Arginines, Acids and Aromatics: A Nanobody Meets a MoaD/ThiS Family Protein

The target is a bacterial protein of the MoaD/ThiS family, and the site on it poses a mixed chemical problem. Greasy and aromatic side chains (Tyr9, Phe64, Phe91, Val94) lie among arginines (Arg7, Arg13, Arg68) and acids (Asp69, Glu87, Asp89). A binder has to cover the first group without leaving the charges of the second poorly matched. The binder here is a nanobody, numbered straight along its chain rather than by an antibody scheme. Both the structures and the effects on binding are computed, from how a structure prediction model scored each interface; nothing was measured.

Target sequence: MPKLTVRLYATLRDLVGGRKAIEVEVPDGATVEDLVQALLEQYPELKPQILRQDGSLEPSVHVFLNGRDYHYLPDGIRTVVTTPGLEIDIFPPVGGG
Starting nanobody: DVQLVESGGGLVQPGGSLRLSCAYSGSIDNIRAMDWYRQAPGKERELVAGINLRSPDPADSTNYADSVKGRFTISRDSAKNTVYLQMNSLKPEDTAVYYCNALTLTEYYIYHYWGQGTQVTVSS

Modelled complex:
């Protein structure tokens, strides 16, 4: 299973003990959606900041792929994230303080 | 803060070439990506090409809008703190103001910085 380095920001960083980056194991050919699932299985403490009450991905969470928010990529949440050298940054919902 | 200065725009005939430059300065350590956008009169600003500036990987990741693939190339010279957009086989529909954008991610904030733009006009 590929290992991805995921950079975390803001309150997500606090939830992993201040680590700026974590390793996430994902299936071959994983998408953003698969990454989120794997992330939360391996780091369940992130759930309150990543998921809505109904268990779906909070739309205001930013997942940047090489500096591009997945919301604006052609494949959206189905964008493949196992491309070699891909840089992944995740921000929790920003706003309201 | 990050300052971005675009240059290299101008008037060119269809089929011609131009090279745009974007010099970046200031608090550049937090830059994660740089993009070229363009805006034609009466249209929304659209992404043209992007490059990831992270070191130590010397092979930057690049991406392109479908309308420019095979014709435009984004690159950088890290020694000069400059990103380039090489535009070949230019078409009238490439006419626009081209903007450089830098995405910075600090611990708590997402910032985009924009240049003032450089005009590219493709006309016979």
């Amino acid at each position: 299973m590929p290992k991805l380095t995921v950079r975390l920001y803001a309150t997500l960083r606090d939830l992993v003990g201040g680590r700026k980056a974590i390793e996430v194991e994902v299936p071959d050919g994983a998408t953003v959606e698969d990454l989120v699932q794997a992330l939360l299985e391996q780091y369940p403490e992130l759930k309150p900041q990543i998921l809505r009450q109904d268990g779906s991905l909070e739309p205001s969470v930013h997942v940047f792929l090489n500096g591009r928010d997945y919301h604006y990529l052609p494949d959206g949440i189905r964008t493949v994230v196992t491309t070699p050298g891909l840089e992944i940054d995740i921000f929790p919902p920003v706003g309201g303080g | 803060d990050v300052q971005l200065v675009e240059s290299g725009g101008g008037l060119v005939q269809p089929g011609g070439s131009l090279r745009l430059s974007c010099a970046y300065s200031g608090s550049i350590d937090n830059i994660r990506a740089m993009d070229w956008y363009r805006q034609a009169p009466g249209k929304e600003r659209e992404l043209v090409a992007g490059i990831n500036l992270r070191s130590p990987d010397p092979a930057d990741s690049t991406n392109y809008a479908d309308s420019v693939k095979g014709r435009f190339t984004i690159s950088r010279d890290s020694a000069k703190n400059t990103v380039y957009l090489q535009m070949n086989s230019l078409k009238p529909e490439d006419t626009a103001v081209y903007y450089c954008n830098a995405l910075t991610l600090t611990e708590y904030y997402i910032y985009h910085y924009w240049g003032q733009g450089t005009q590219v006009t493709v006309s016979s």

Each variant is compared with the baseline, the best design so far.

Q: The starting design is the first baseline, and the model gives it no trustworthy placement on the target. Glu107, in the CDR3 loop, therefore has no reliable contacts. What does Glu107Val do?

A: It is predicted to impair binding, so Glu107 stays. The variant has no dependable pose either, so contacts cannot explain the result. Losing a negative charge that could face the target's arginines is one possible reason.

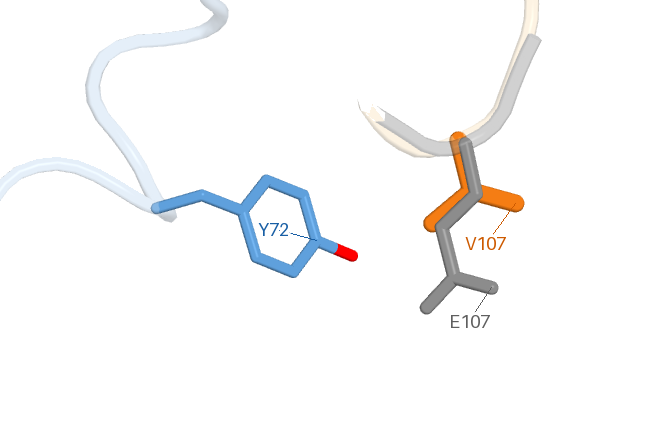
Glu107Val, with the old side chain gray, the new one orange and target residue Tyr72 blue; the old binder is laid onto the new pose. Dashes in these pictures mark polar contacts in a single prediction; the text goes by what most predictions agree on, which may be fewer bonds.

Q: His112 sits near the end of CDR3, also without reliable contacts. What does His112Tyr do?

A: It is predicted to improve binding, and Tyr112 joins the baseline. The interface can now be modelled with some trust, though Tyr112 itself only grazes the target's Phe64 and Asp69. Those light contacts don't account for the gain by themselves.

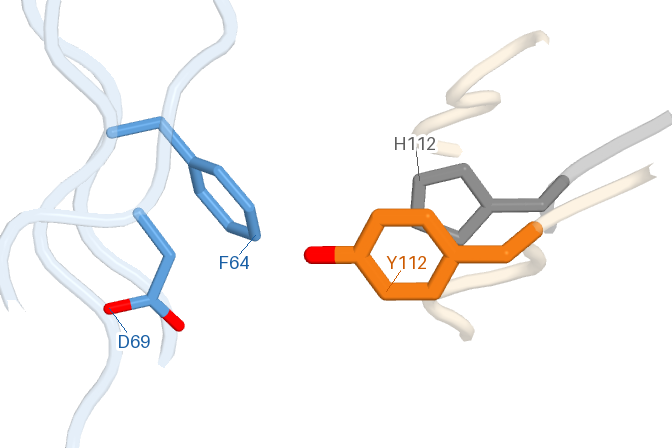
His112Tyr beside target residues Phe64 and Asp69.

Q: Ile110, in CDR3, packs against the target's His62, Phe64 and Phe91. What if it becomes proline, as Ile110Pro?

A: This variant is predicted to bind worse, and the baseline keeps Ile110. The trusted placement disappears. Proline is smaller and stiffens the backbone, which may not suit the loop in this setting.

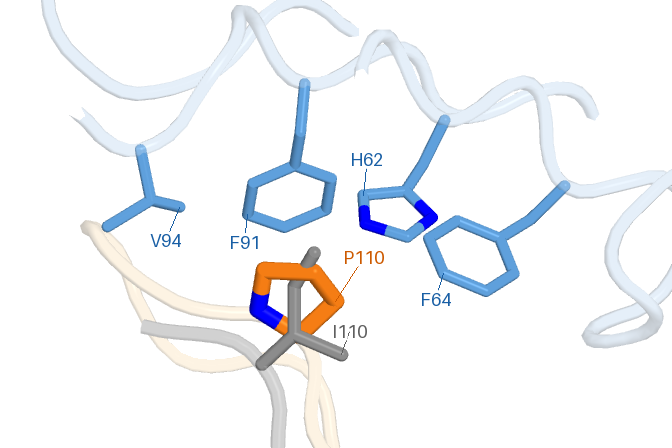
Ile110Pro beside target residues His62, Phe64, Phe91 and Val94.

Q: Next come Gly50Arg/Leu105Tyr/Tyr109Asn. In CDR2, Gly50 lightly touches the target's Arg68. In CDR3, Leu105 packs on Tyr9, Phe64, Asp89 and Phe91, while Tyr109 brushes Phe91. How does the trio fare?

A: Computed binding goes down sharply, and none of the three is kept. No reliable contacts remain. Arg50 would bring a positive charge toward Arg68, a plausible problem, but the substitutions came together and the blame can't be divided.

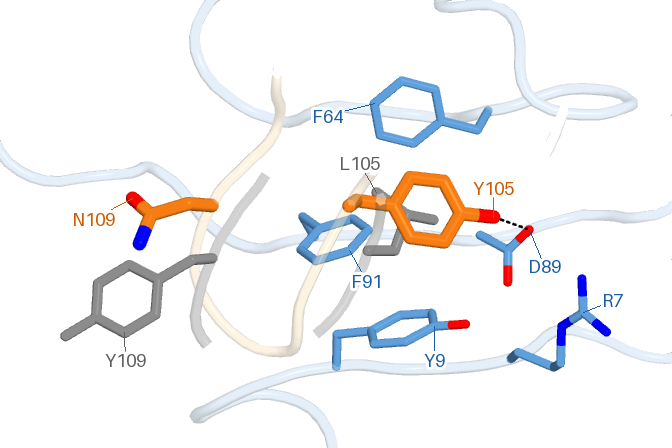
Leu105Tyr and Tyr109Asn beside target residues Arg7, Tyr9, Phe64, Asp89 and Phe91.

Q: Leu103Val/Tyr108Arg/Ile110Glu changes three CDR3 positions. Leu103 packs on the target's Phe64 and Gly67, Tyr108 on Ala10, and Ile110 on His62, Phe64 and Phe91. Can the loop take it?

A: The set is predicted to be severely harmful, and the baseline stands. All three contacts lose their trusted placement. Putting charge where greasy contacts were is a likely cause, though no single substitution can be singled out.

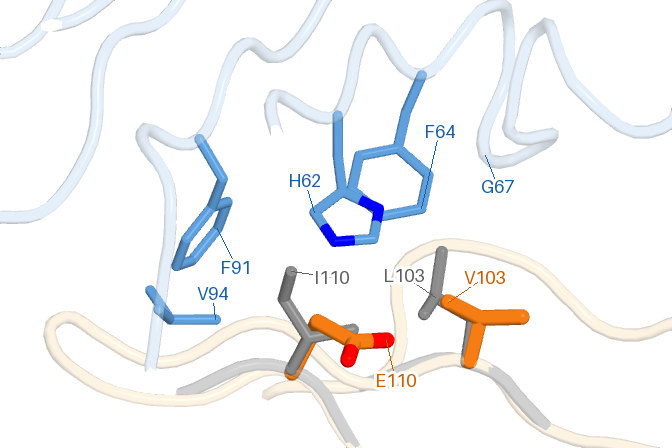
Leu103Val and Ile110Glu beside target residues His62, Phe64, Gly67, Phe91 and Val94, with the variant laid onto the earlier design's pose.

Q: Ile110 could also grow instead. What does Ile110Trp do to its packing on His62, Phe64 and Phe91?

A: It is predicted to be harmless, about level with the baseline, and isn't carried forward. Trp110 keeps the old contacts, adds packing on the target's Gly96 and Gly97, and forms a backbone-to-backbone hydrogen bond with Gly97. Elsewhere, Asp35 gains packing on Arg68, and Tyr112 gains packing on Tyr72 and a hydrogen bond to Asp69's backbone, but Asn52 loses its hydrogen bond to Glu87. Perhaps the gains and the loss offset each other.

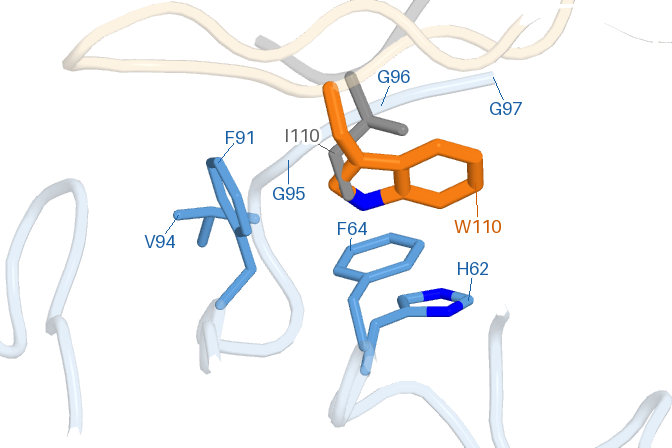
Ile110Trp beside target residues His62, Phe64, Phe91, Val94, Gly95, Gly96 and Gly97.

Q: Leu105 packs on the target's Tyr9, Phe64, Asp89 and Phe91. Does an aromatic ring, Leu105Phe, serve better there?

A: On this baseline it is expected to hurt, and Leu105 stays. Phe105 packs on the same four residues, so the listed contacts don't explain the drop. The larger ring may fit less comfortably, but that is a guess.

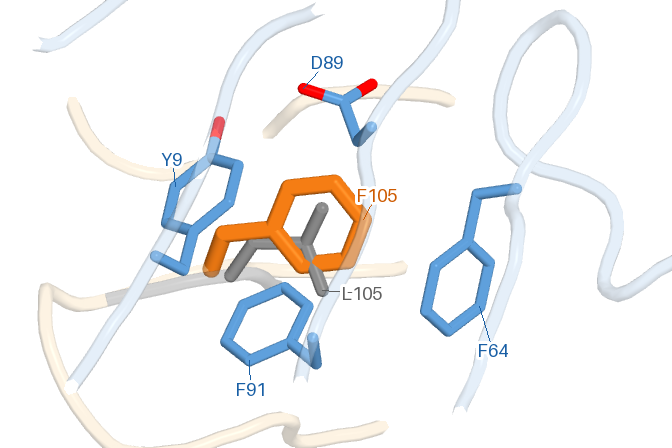
Leu105Phe beside target residues Tyr9, Phe64, Asp89 and Phe91.

Q: Asn52Ser/Tyr108Gly/Tyr109Ile spans two loops. Asn52, in CDR2, hydrogen-bonds to the target's Asn66 and Glu87; in CDR3, Tyr108 packs on Ala10 and Tyr109 brushes Phe91. What follows?

A: The variant is predicted to bind far worse, and it is dropped. No dependable contacts are left. Glycine has no side chain to replace Tyr108's packing, which may contribute, but the three effects can't be separated.

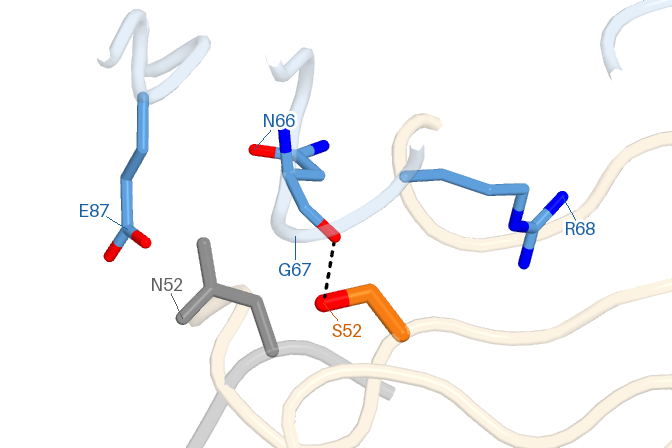
Asn52Ser beside target residues Asn66, Gly67, Arg68 and Glu87.

Q: Leu105Ile is about as gentle as a substitution gets: same size, same greasiness, different branching. Does the packing on Tyr9, Phe64, Asp89 and Phe91 survive?

A: It doesn't, and computed binding falls steeply; the baseline keeps Leu105. Since size and greasiness are unchanged, side-chain shape probably matters here.

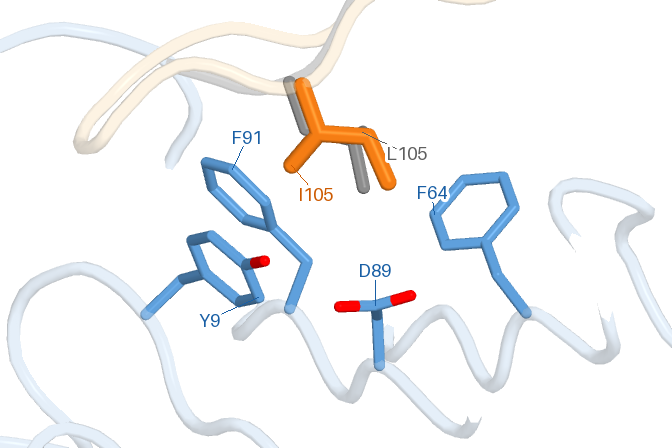
Leu105Ile beside target residues Tyr9, Phe64, Asp89 and Phe91.

Q: Leu103 packs on the target's Phe64 and Gly67. What happens with Leu103Glu?

A: It is predicted to be badly harmful and is rejected. The trusted pose is lost. A negative charge is a poor replacement for a greasy side chain against Phe64, which is the likely reason.

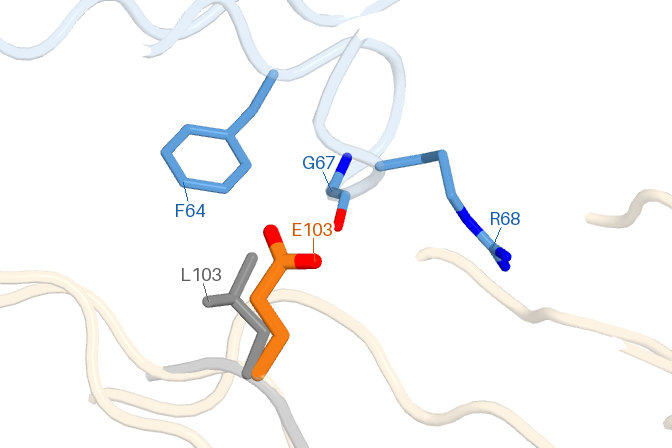
Leu103Glu beside target residues Phe64, Gly67 and Arg68, with the variant laid onto the earlier design's pose.

Q: Ala33Tyr/Glu107Asp/Ile110Pro combines a CDR1 change with two in CDR3. Ala33 packs on the target's Gly67. Glu107 forms a salt bridge with Arg13 and a backbone-to-backbone hydrogen bond with Ala10. Ile110 packs on His62, Phe64 and Phe91. How do they do together?

A: The trio is predicted to improve binding, and all three enter the baseline. Tyr33 packs on Asn66, Gly67 and Glu87 and hydrogen-bonds to Arg7 and Glu87. Asp107 and Pro110 keep their predecessors' contacts. Elsewhere, Asn63 gains a hydrogen bond to Arg68, Tyr109 packs on Val94 and Tyr112 on Phe64; Arg32 loses a salt bridge with Asp89, Asn52 a hydrogen bond to Asn66, and Leu105 its packing on Phe64. Tyr33's greater reach may help, but the credit is shared. Ile110Pro alone looked harmful earlier, so its effect seems to depend on its surroundings.

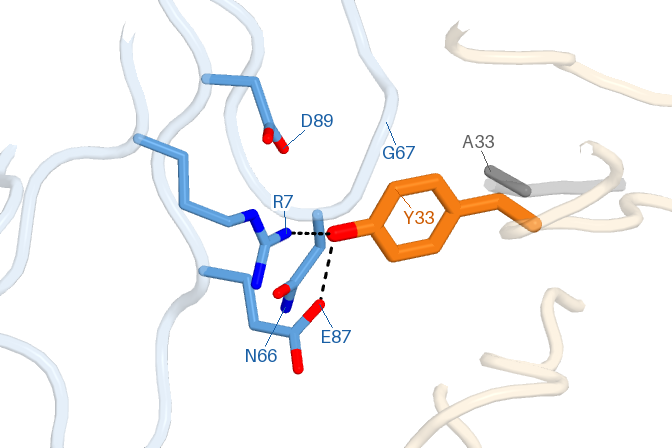
Ala33Tyr beside target residues Arg7, Asn66, Gly67, Glu87 and Asp89.

Q: Tyr108 still packs on the target's Ala10. What does Tyr108Arg do on the new baseline?

A: It is predicted to impair binding, so Tyr108 remains. Arg108 makes only slight contact with Ala10 and Phe91. A charged side chain probably covers small, nonpolar Ala10 less well than an aromatic ring.

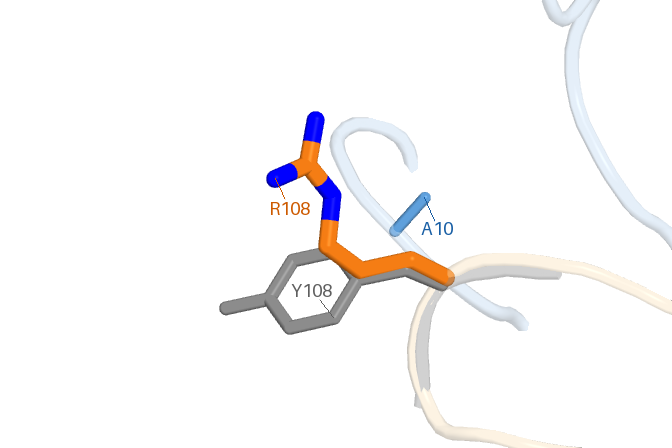
Tyr108Arg beside target residue Ala10.

Q: Pro110 now packs on His62, Phe64 and Phe91. Would threonine do as well, as Pro110Thr?

A: Very nearly: binding is predicted to be about unchanged, and the baseline keeps proline. Thr110 still packs on Phe64 and Phe91 but loses His62, and Tyr109 loses Val94. These losses seem to cost little.

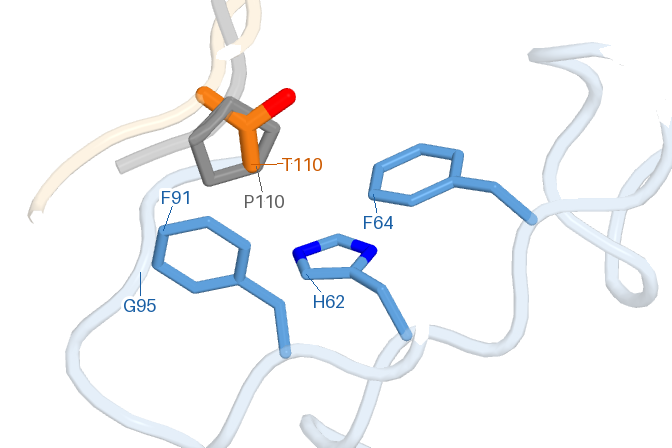
Pro110Thr beside target residues His62, Phe64, Phe91 and Gly95.

Q: Asn52His/Leu105Glu/Thr106Val touches CDR2 and CDR3. Asn52 hydrogen-bonds to the target's Glu87, Leu105 packs on Tyr9, Asp89 and Phe91, and Thr106 brushes Tyr9 and Phe91. What is the result?

A: The variant is expected to hurt binding badly, and nothing is kept. No trusted contacts remain. Glu105 would put a negative charge near Asp89, a likely clash of like charges, though the other two substitutions may share the blame.

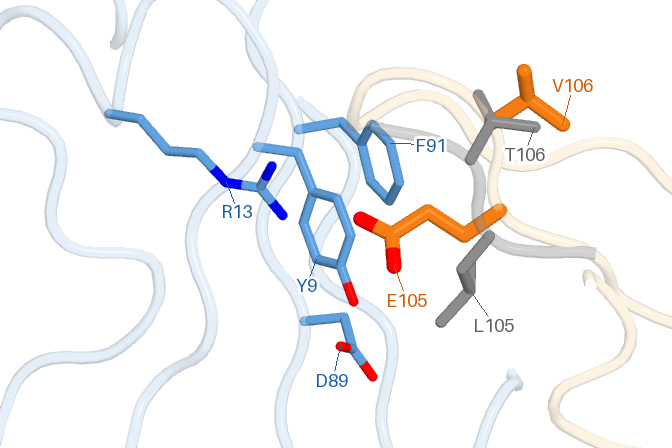
Leu105Glu and Thr106Val beside target residues Tyr9, Arg13, Asp89 and Phe91, with the variant laid onto the earlier design's pose.

Q: Tyr33 hydrogen-bonds to Arg7 and Glu87 and packs on Asn66, Gly67 and Glu87. Could an acid take its place, as Tyr33Glu?

A: Computed binding goes down by a large margin, and Tyr33 stays. The reliable pose vanishes. Glu33 would set a negative charge near Glu87, and repulsion there is a reasonable inference.

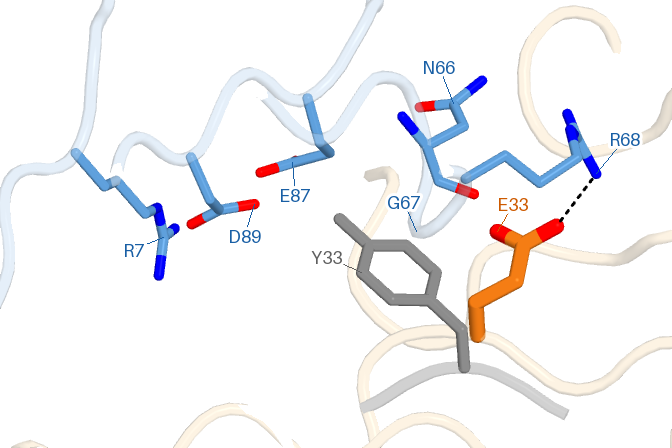
Tyr33Glu beside target residues Arg7, Asn66, Gly67, Arg68, Glu87 and Asp89.

Q: Tyr33Lys/Asp107Arg/Tyr108Phe alters three contacts at once: Tyr33's, as just described; Asp107's salt bridge with Arg13 and backbone hydrogen bond with Ala10; and Tyr108's packing on Ala10. Does the interface hold?

A: It does not: the set is predicted to be strongly harmful, and the baseline is unchanged. Arg107 would face Arg13 with a like charge, a probable contributor, but the three substitutions aren't tested apart.

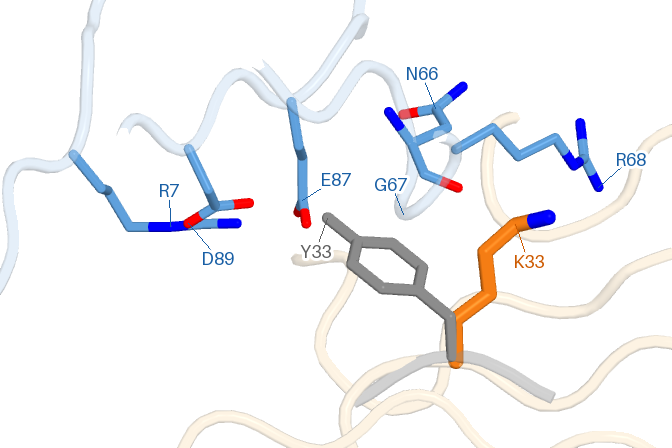
Tyr33Lys beside target residues Arg7, Asn66, Gly67, Arg68, Glu87 and Asp89, with the variant laid onto the earlier design's pose.

Q: Leu105Phe returns, now on a baseline with Tyr33, Asp107 and Pro110. Here Leu105 packs on Tyr9, Asp89 and Phe91. What does the ring do this time?

A: It is predicted to bind far better, and Phe105 joins the baseline. Phe105 packs on Phe64 as well as the other three. That comes despite the loss of Arg32's salt bridge with Glu87, Tyr33's hydrogen bond to Arg7 and Tyr112's packing on Phe64. The wider aromatic contact may explain the gain; why the same substitution hurt earlier isn't clear from the contacts, beyond the changed surroundings.

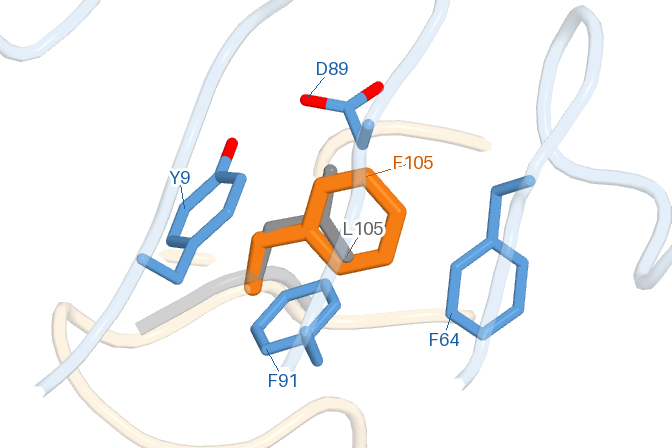
Leu105Phe beside target residues Tyr9, Phe64, Asp89 and Phe91.

This last variant is the best design overall, predicted to bind far better than the start. It carries Ala33Tyr, Leu105Phe, Glu107Asp, Ile110Pro and His112Tyr.

Final nanobody: DVQLVESGGGLVQPGGSLRLSCAYSGSIDNIRYMDWYRQAPGKERELVAGINLRSPDPADSTNYADSVKGRFTISRDSAKNTVYLQMNSLKPEDTAVYYCNALTFTDYYPYYYWGQGTQVTVSS

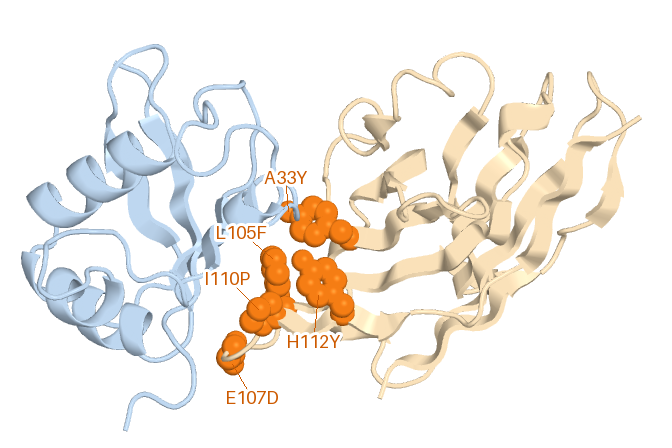
The whole final complex, with the target pale blue, the binder pale orange and the side chains that differ from the start as orange spheres.

What does this target want from a binder? The predictions favor a greasy CDR3 centered on position 105, which meets Tyr9, Phe64, Asp89 and Phe91. Phenylalanine is best there in the final setting, though not in the earlier one; isoleucine fares badly, and so do the sets containing tyrosine or glutamate. Position 103 favors leucine, on Phe64 and Gly67, and not glutamate. Position 110 is more forgiving: proline, threonine and tryptophan can all serve, depending on the background, while glutamate appears only in a failed set.

Around that core, the predictions favor polar and charged partners that match. An acid at 107 pairs with Arg13, and valine there looks worse. Tyrosine at 33 packs on Asn66 and Gly67 and hydrogen-bonds to Glu87, where glutamate is strongly disfavored. Tyrosine at 108 covers Ala10 better than arginine does. Asp35 forms a salt bridge with Arg68, and Asn52 hydrogen-bonds to Glu87; neither was tested alone. The main things to avoid are charges set against the greasy patch and like charges set face to face. One such pairing may remain, since the binder's Arg32 sits close to the target's Arg7.